Biochemist: Which surface of the target does this minibinder cover?

Structural biologist: A mostly helical face of a DUF5082 domain-containing protein from Alkalihalobacillus, with aromatic and aliphatic side chains bordered by charged ones. Two binder helices lie against it. All structures and binding outcomes here come from computation, not measurement.

Biochemist: The target sequence is: MYQSTERIQELLNACEQILNHMEVNESQNMLLEKIKQQLKRSNQQFQYEGNDTGAYKQLQHSVHELSYGLEKLQESVFQDYQSYTNNSIDDFEALSYKEQMNYANIYHAKIDYYSTTKLLQNLEKVNSELMQLL

The starting binder, our first reference, is: MSRENVKLMMRILFEIADEDKGGEKLSKKDRDNIMLEIHDVLVELDINKLSEDQIREIIKKIVAAYRKRKAAQ

Predicted complex (target, then binder):
């Protein structure tokens, strides 16, 4: 019982850390900030109300909304960099600075995709813990 | 993670991979996986508090550990 609530709080805090370290392109930033604020409010509310079936159901609803927003963010990140999946970098040092920065942007998108996957996995774990409490 | 920090990580990784005469050449998939590990470690250690020399040493350790794991497979 206590361990499930503590695991949920750890998972939500980990999600906040991942989100706080993400940097996305301009078109995606509004959605990222919305997700960050939703998670922050949900985490704070859960800490206040966390021993109550109503609080568990409310967090479960928030997790579904957060997961939906993250899936949309992940789709946008994937679409931006899908054309770069076949890039070959045999000699990075031979590239000009502009070319090096272009490839760094491609890897940044791969990192963003990975970060959204970790967030979705953490939220699925939160949902699993909530189902045990409900 | 800023785009400039990702560029720095990528530059250092490729320099280390190119300088490793005794090691097997890292595939694109290997470099992608290593970049994700580098990201996770440097975020946890707060990359903004690290010098470039410290970042390079961390990346060297990550690459060496990755090579050992791959060789054991």
């Amino acid at each position: 019982m206590y361990q499930s609530t503590e695991r949920i709080q750890e998972l939500l805090n980990a999600c906040e850390q991942i989100l706080n370290h993400m940097e996305v392109n301009e078109s995606q930033n509004m959605l990222l900030e919305k997700i960050k604020q939703q998670l922050k409010r949900s985490n704070q509310q859960f800490q206040y109300e966390g021993n109550d079936t109503g609080a568990y159901k409310q967090l479960q609803h928030s997790v579904h909304e957060l997961s939906y927003g993250l899936e949309k963010l992940q789709e946008s990140v994937f679409q931006d960099y899908q054309s770069y999946t076949n890039n070959s970098i045999d000699d990075f040092e031979a590239l000009s600075y502009k070319e090096q920065m272009n490839y760094a942007n491609i890897y940044h998108a791969k990192i963003d995709y990975y970060s959204t996957t970790k967030l979705l996995q953490n939220l699925e774990k939160v949902n699993s813990e909530l189902m045990q409490l409900l | 993670m800023s785009r400039e920090n990702v560029k720095l990580m990528m530059r250092i990784l490729f320099e280390i991979a190119d300088e490793d005469k005794g090691g097997e050449k890292l595939s694109k998939k290997d470099r992608d996986n290593i970049m994700l590990e580098i990201h996770d470690v440097l975020v946890e250690l707060d990359i903004n508090k690290l010098s470039e020399d410290q970042i390079r040493e961390i990346i060297k350790k990550i690459v060496a550990a990755y090579r050992k794991r791959k060789a054991a497979q």

Changed residues are always the binder's, and the partners they touch are the target's. Binder M1, in a loop, hydrogen-bonds through its backbone to H21 and H108, while V6, in helix 1, rests on A104, Y107, H108 and I111. Is M1W with V6I better, worse or a tie?

Structural biologist: Far worse, by prediction. No reliable pose emerges. Both side chains grow, so crowding is plausible, but neither change can be singled out.

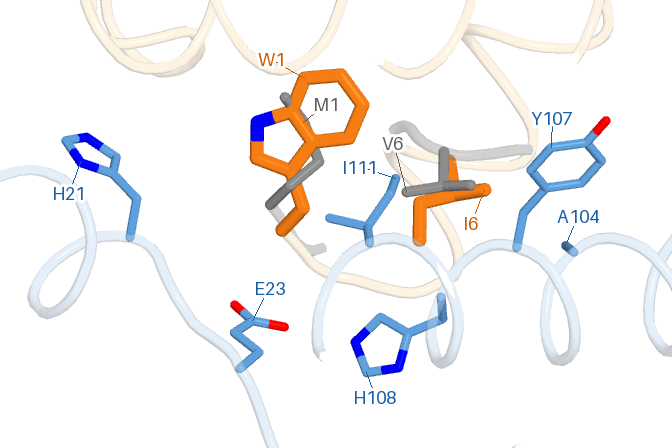
M1W and V6I near target H21, A104, Y107, H108 and I111, with old side chains gray, new ones orange and target residues blue. Each close-up shows one of several predicted models, with close polar atoms joined by dashes; the text counts only contacts that most of the models share.

Biochemist: M10, in helix 1, sits against the target's F92, Y103, A104 and Y107. Does M10F sacrifice binding strength?

Structural biologist: Yes, predicted strength drops, and the pose becomes uncertain. Flexible methionine may fit among those rings where rigid phenylalanine cannot.

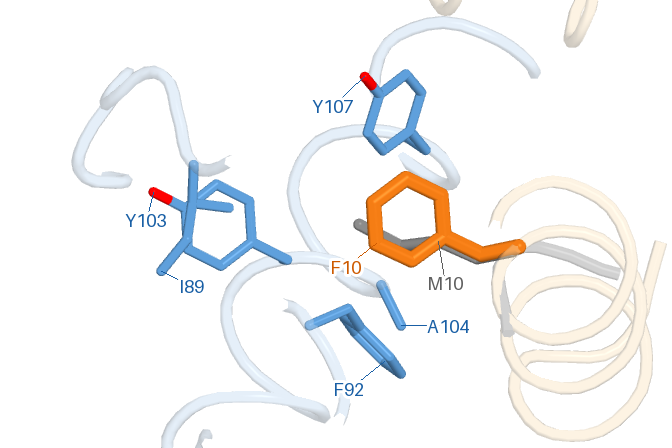
M10F beside target F92, Y103, A104 and Y107.

Biochemist: In helix 1, F14 touches I89 and F92, and E15 lies near the like-charged E93. In helix 2, D32 hydrogen-bonds to Y107 and forms a salt bridge with K110. Would F14M, E15K and D32N together help or hurt?

Structural biologist: They are predicted to hurt badly, leaving no dependable pose. Losing the ring or the salt bridge could outweigh any relief of repulsion.

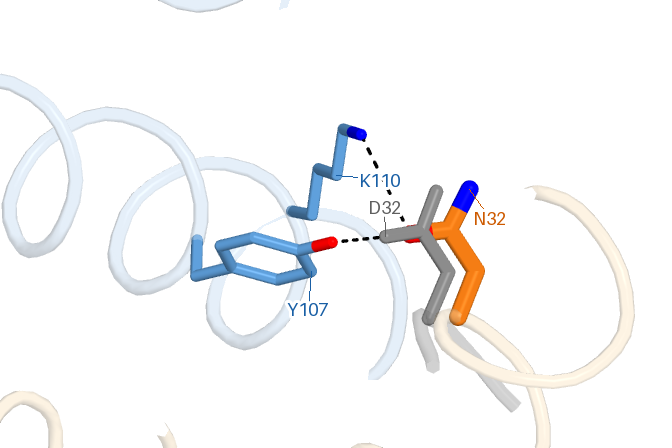
D32N beside target Y107 and K110.

Biochemist: R3, in helix 1, hydrogen-bonds to N105 and leans on H108. D18 has no steady partner, and M35, in helix 2, touches Y107. How do you rate R3F, D18E and M35F together for affinity?

Structural biologist: Null, most likely, in the prediction. F3 lies against N105 and H108, F35 touches Y107 and I111, and E18 stays unengaged. Extra packing may offset the lost hydrogen bond. The reference stays.

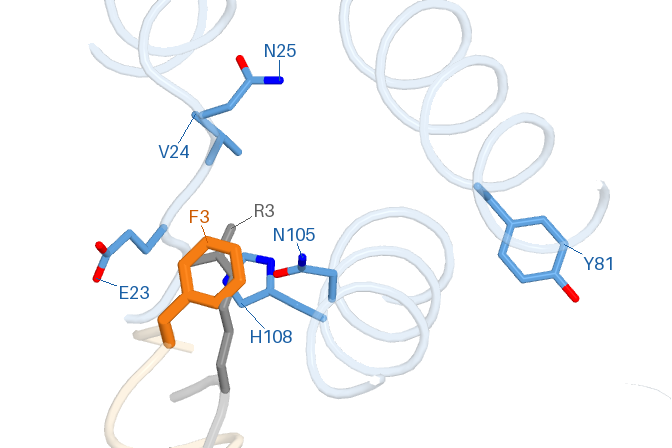
R3F beside target N105 and H108.

Biochemist: E15 still faces E93, and H39, in helix 2, touches I111. True or false: E15Q with H39Y would outperform the reference.

Structural biologist: True, it is predicted to, and it becomes the reference. Neutral Q15 hydrogen-bonds to E93, and Y39 reaches Y114 as well as I111. Removing repulsion and extending the packing could both contribute.

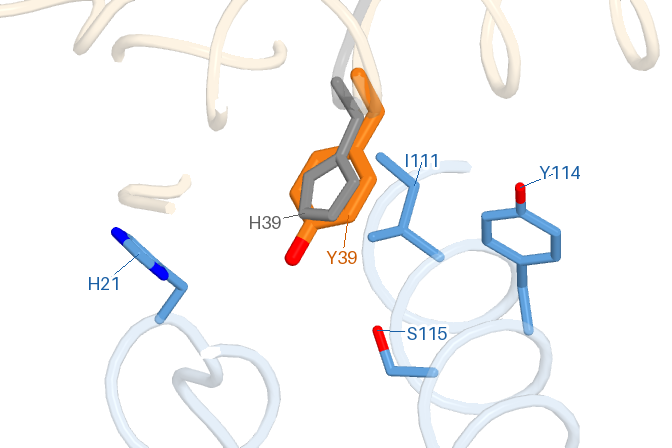
H39Y beside target I111, Y114 and S115.

Biochemist: K7, in helix 1, now lies across the target's F92, Y97, Q100 and M101. Better, worse or a tie for K7L?

Structural biologist: Better in the prediction, so L7 is carried forward. It keeps those partners and adds A104, while binder R11 gains a hydrogen bond to Q100. This largely nonpolar patch probably prefers leucine to a charged side chain.

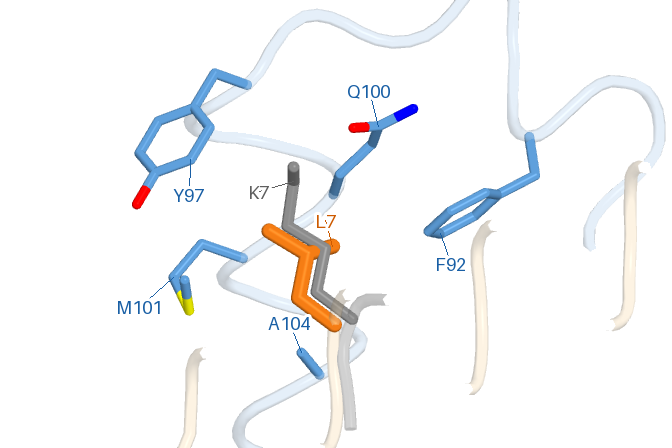
K7L among target F92, Y97, Q100, M101 and A104.

Biochemist: Q15 now only grazes E93, and M35 touches Y107. D40, in helix 2, rests on and hydrogen-bonds to Y114, and pairs with K118. Do Q15T, M35K and D40N together cost binding strength?

Structural biologist: Yes, the predicted loss is large, with no trustworthy pose. A charge replacing nonpolar M35 and the loss of D40's salt bridge are both suspects.

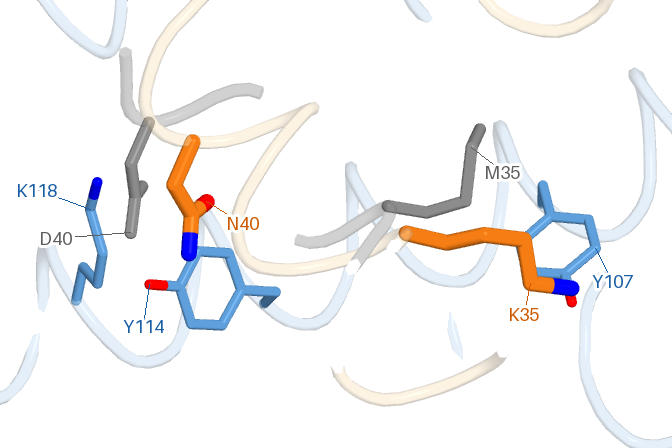
M35K and D40N near target Y107, Y114 and K118, with the mutant laid onto the earlier design's pose.

Biochemist: Y39 nestles against I111 and Y114 and, in this reference, hydrogen-bonds to S115. Would Y39W help or hurt?

Structural biologist: It is expected to hurt greatly. Yet W39 keeps those contacts and adds target H21, although binder R3 loses a hydrogen bond to target N25. The contacts don't really explain so large a drop.

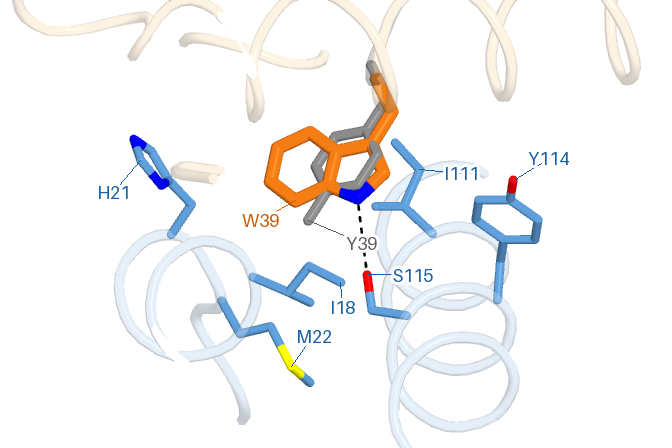
Y39W among target H21, I111, Y114 and S115.

Biochemist: Take the same tyrosine, with the same partners. Is Y39R positive, negative or null for affinity?

Structural biologist: Strongly negative, as modelled. R39 retains I111 and S115 but leaves Y114, and binder D40 loses its hydrogen bond to Y114. Arginine probably substitutes poorly for the ring, and its charge may be unwelcome near K118.

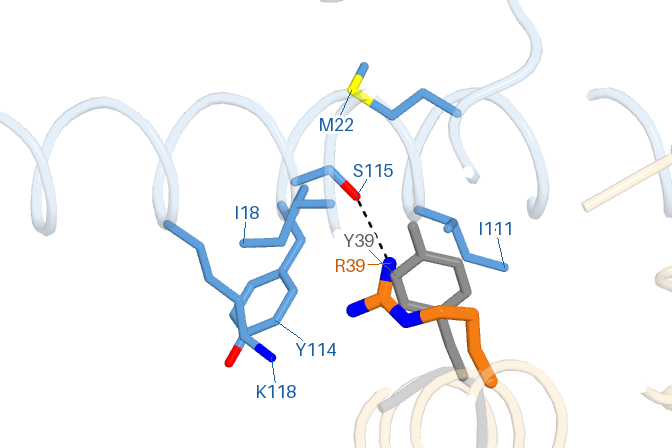
Y39R near target I111, Y114, S115 and K118.

Biochemist: D40 holds Y114 by packing and a hydrogen bond, and K118 by a salt bridge. True or false: D40Y would beat the reference.

Structural biologist: False, it is predicted to underperform. Y40 lies against both and hydrogen-bonds to S115, but the salt bridge is gone, and binder Y39 loses Y114 and S115. The new ring seems to compete with its neighbour.

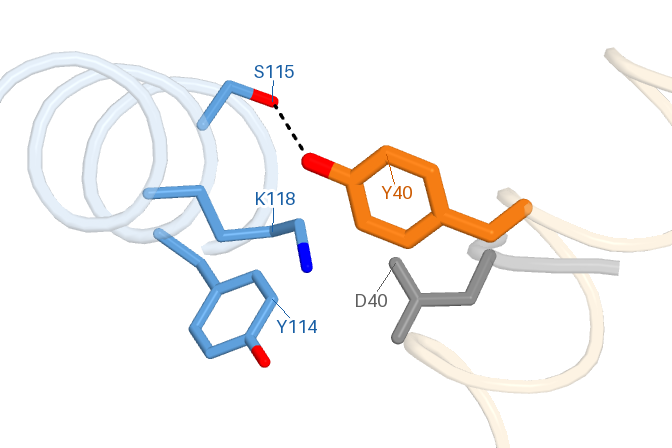
D40Y beside target Y114, S115 and K118.

Biochemist: Loop residue S27 has no steady partner. In helix 2, K28 touches N86, and D32 engages Y107 and K110. How would you tag S27T, K28H and D32H together: better, worse or a tie?

Structural biologist: Better, by prediction, and this mutant is the new reference. T27 stays free, H28 only brushes N86, Y107 and K110, and H32 rests on K110, without aspartate's salt bridge or hydrogen bond. These contacts don't account for the gain, and no single change can take credit.

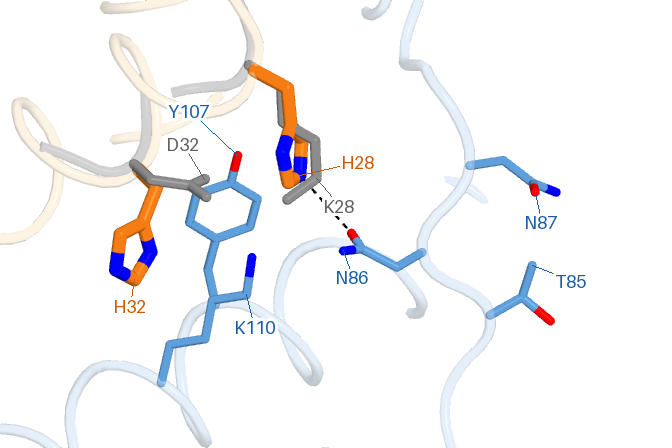
K28H and D32H near target N86, Y107 and K110.

Biochemist: R3 leans on H108, and R11, also in helix 1, touches F92 and hydrogen-bonds to Q100. Does R3D with R11H give up binding strength?

Structural biologist: Yes, a great deal in the prediction, and no convincing pose remains. An acid near target E23 might be repelled, or the shorter histidine might miss Q100.

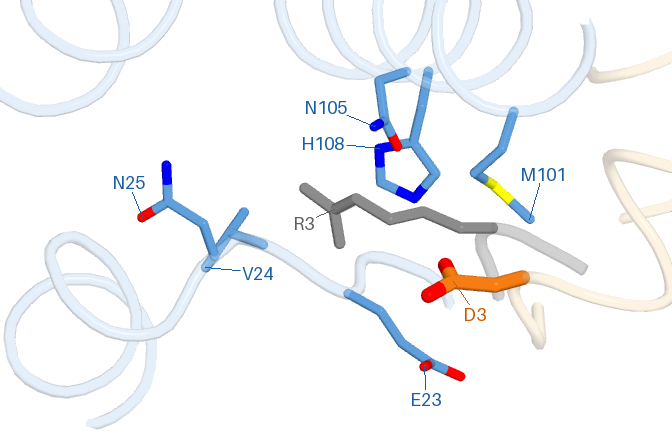
R3D near target E23, N105 and H108, with the mutant laid onto the earlier design's pose.

Biochemist: M10 still contacts F92, Y103, A104 and Y107. Would M10F help or hurt on this reference?

Structural biologist: Hurt, and the predicted loss is large. This time there is a pose: F10 loses Y103, and binder L36 loses I111. The stiff ring may fit poorly and shift the binder.

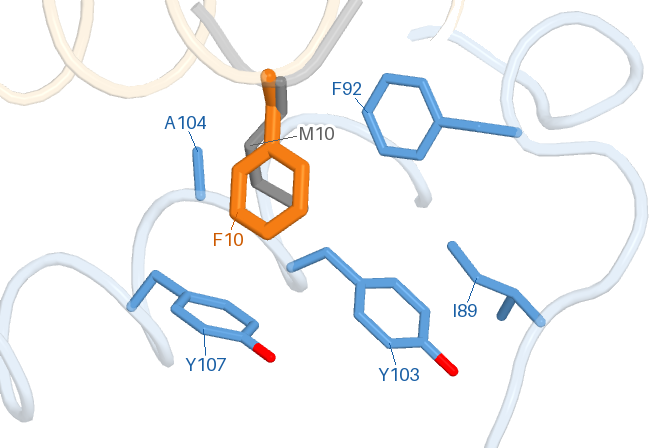
M10F among target F92, Y103, A104 and Y107.

Biochemist: F14 covers the target's I89 and F92. How do you rate F14D for affinity?

Structural biologist: Very negative, the prediction says. D14 loses both partners and sits near the like-charged E93. Trading hydrophobic packing for repulsion is the likely cause.

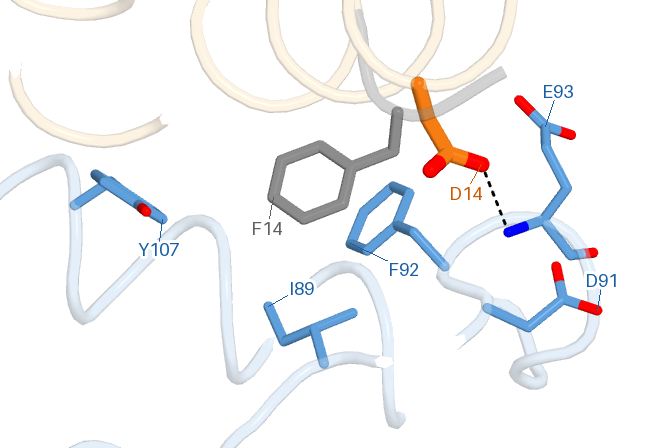
F14D near target I89, F92 and E93.

Biochemist: Y39 currently lies against I111 and Y114. True or false: Y39I would bind better than the reference.

Structural biologist: False, its predicted binding is weaker. I39 touches Y107, K110 and I111 but misses Y114, and binder M1 loses its backbone bond to target H21. Hydrophobicity alone seems insufficient without tyrosine's shape and reach.

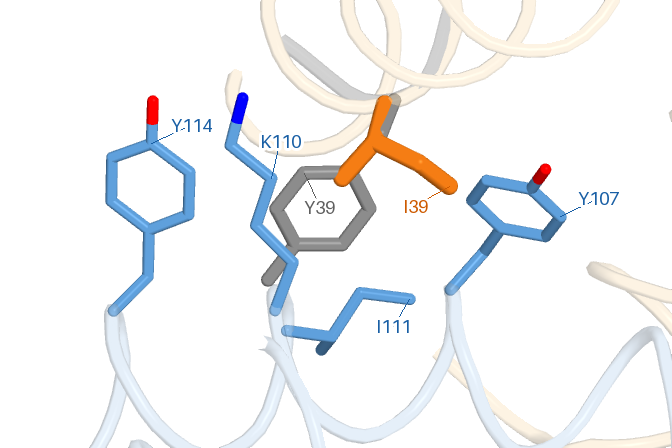
Y39I near target Y107, K110, I111 and Y114, with the old binder laid onto the new pose.

Biochemist: Back to R3, resting on H108. Is R3V better, worse or a tie?

Structural biologist: Worse, as computed. V3 touches A104, N105 and H108, but binder E4 loses its hydrogen bond to Y97, L7 loses M101 and L36 loses I111. The local gain may come at the price of poorer seating elsewhere.

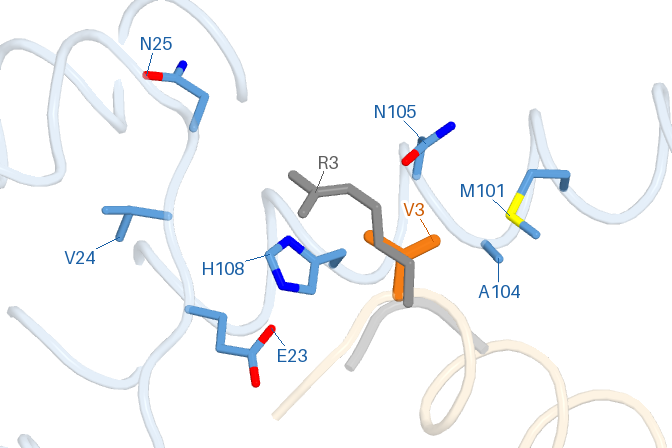
R3V beside target A104, N105 and H108.

Biochemist: L7 spans F92, Y97, Q100, M101 and A104, H28 brushes N86, Y107 and K110, and Y39 touches I111 and Y114. Do L7N, H28K and Y39H together sacrifice strength?

Structural biologist: Yes, predicted strength falls sharply. N7 keeps only M101 and H39 only I111. K28 hydrogen-bonds to N86, but that apparently cannot make up for the lost packing.

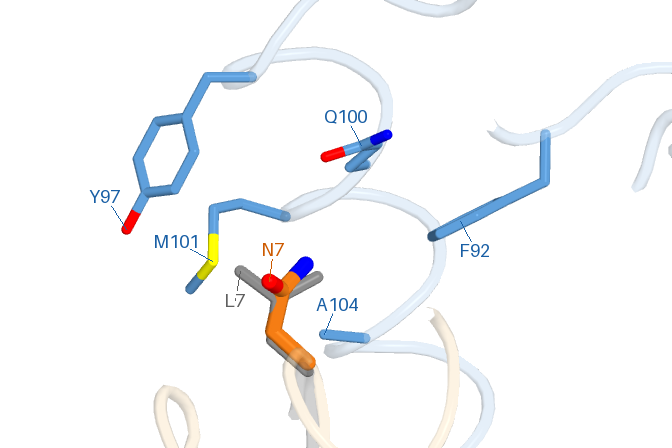
L7N near target F92, Y97, Q100, M101 and A104.

Biochemist: L7 and H28 start from those same contacts, and M10 from F92, Y103, A104 and Y107. Would L7M, M10H and H28P together help or hurt?

Structural biologist: They are expected to hurt severely. M7 keeps just Y97 and M101, H10 loses A104, and P28 touches S88. Thinner packing, a polar ring in a nonpolar site and proline's strain on a helix could each matter.

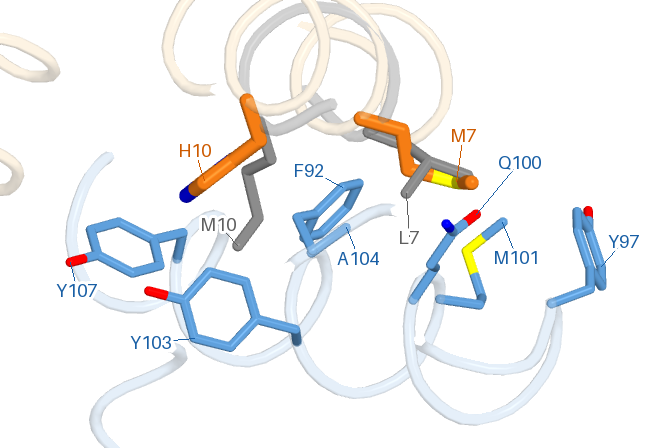
L7M and M10H near target F92, Y97, M101, Y103, A104 and Y107.

Biochemist: R3 touches H108, and L7 covers its patch around F92, Y97 and M101. Is R3M with L7G positive, negative or null for affinity?

Structural biologist: Negative, going by the prediction. M3 contacts A104, N105 and H108, while G7 scarcely reaches A104, and the binder's hydrogen bonds to Y97 and Q100 disappear. Glycine probably leaves the patch bare and loosens the helix, though its effect isn't isolated.

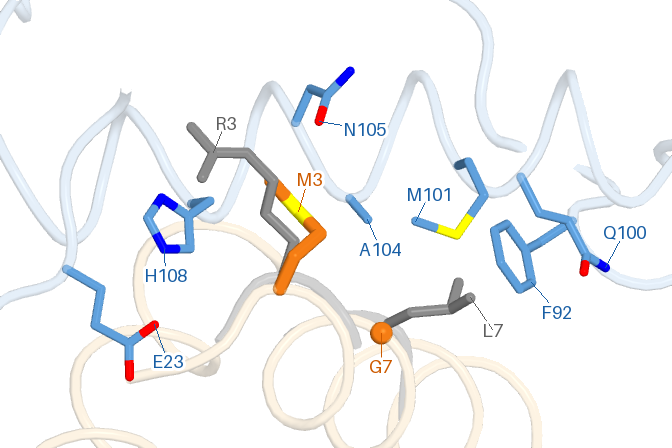
R3M and L7G near target F92, Q100, M101, A104, N105 and H108.

Biochemist: Which design comes out best overall?

Structural biologist: The one carrying K7L, E15Q, S27T, K28H, D32H and H39Y. It is predicted to bind far better than the start, with a confidently modelled interface. Its sequence is: MSRENVLLMMRILFQIADEDKGGEKLTHKDRHNIMLEIYDVLVELDINKLSEDQIREIIKKIVAAYRKRKAAQ

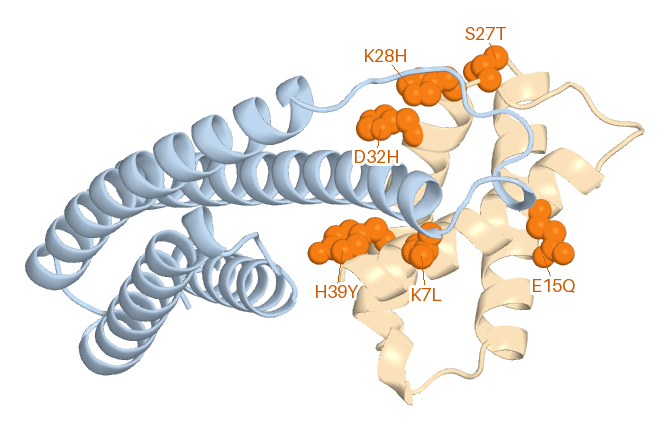
The final complex, with the target pale blue, the binder pale orange and side chains that differ from the start as orange spheres.

Biochemist: So what does this target want from a binder?

Structural biologist: On helix 1, the predictions favor well-fitted nonpolar side chains: leucine at 7 for the patch around target Y97 and M101, flexible methionine at 10 among F92, Y103 and Y107, and phenylalanine at 14 over I89 and F92. Arginine does better than valine at 3, beside H108. Neutral glutamine at 15 appears to suit E93, though it arrives together with Y39.

On helix 2, they favor tyrosine at 39 against I111 and Y114, and aspartate at 40 for Y114 and K118. Binder M35 and L36 add packing on the target's Y107, I111 and Y114. T27, H28 and H32 are supported only as a set.

They argue against phenylalanine at 10, an acid at 14, tryptophan, arginine or isoleucine at 39, and tyrosine at 40. Small or polar residues at 7 also look unfavorable, although they appear only alongside other changes. Extra bulk or new contacts alone do not ensure better predicted binding, especially when neighbouring residues lose their hold.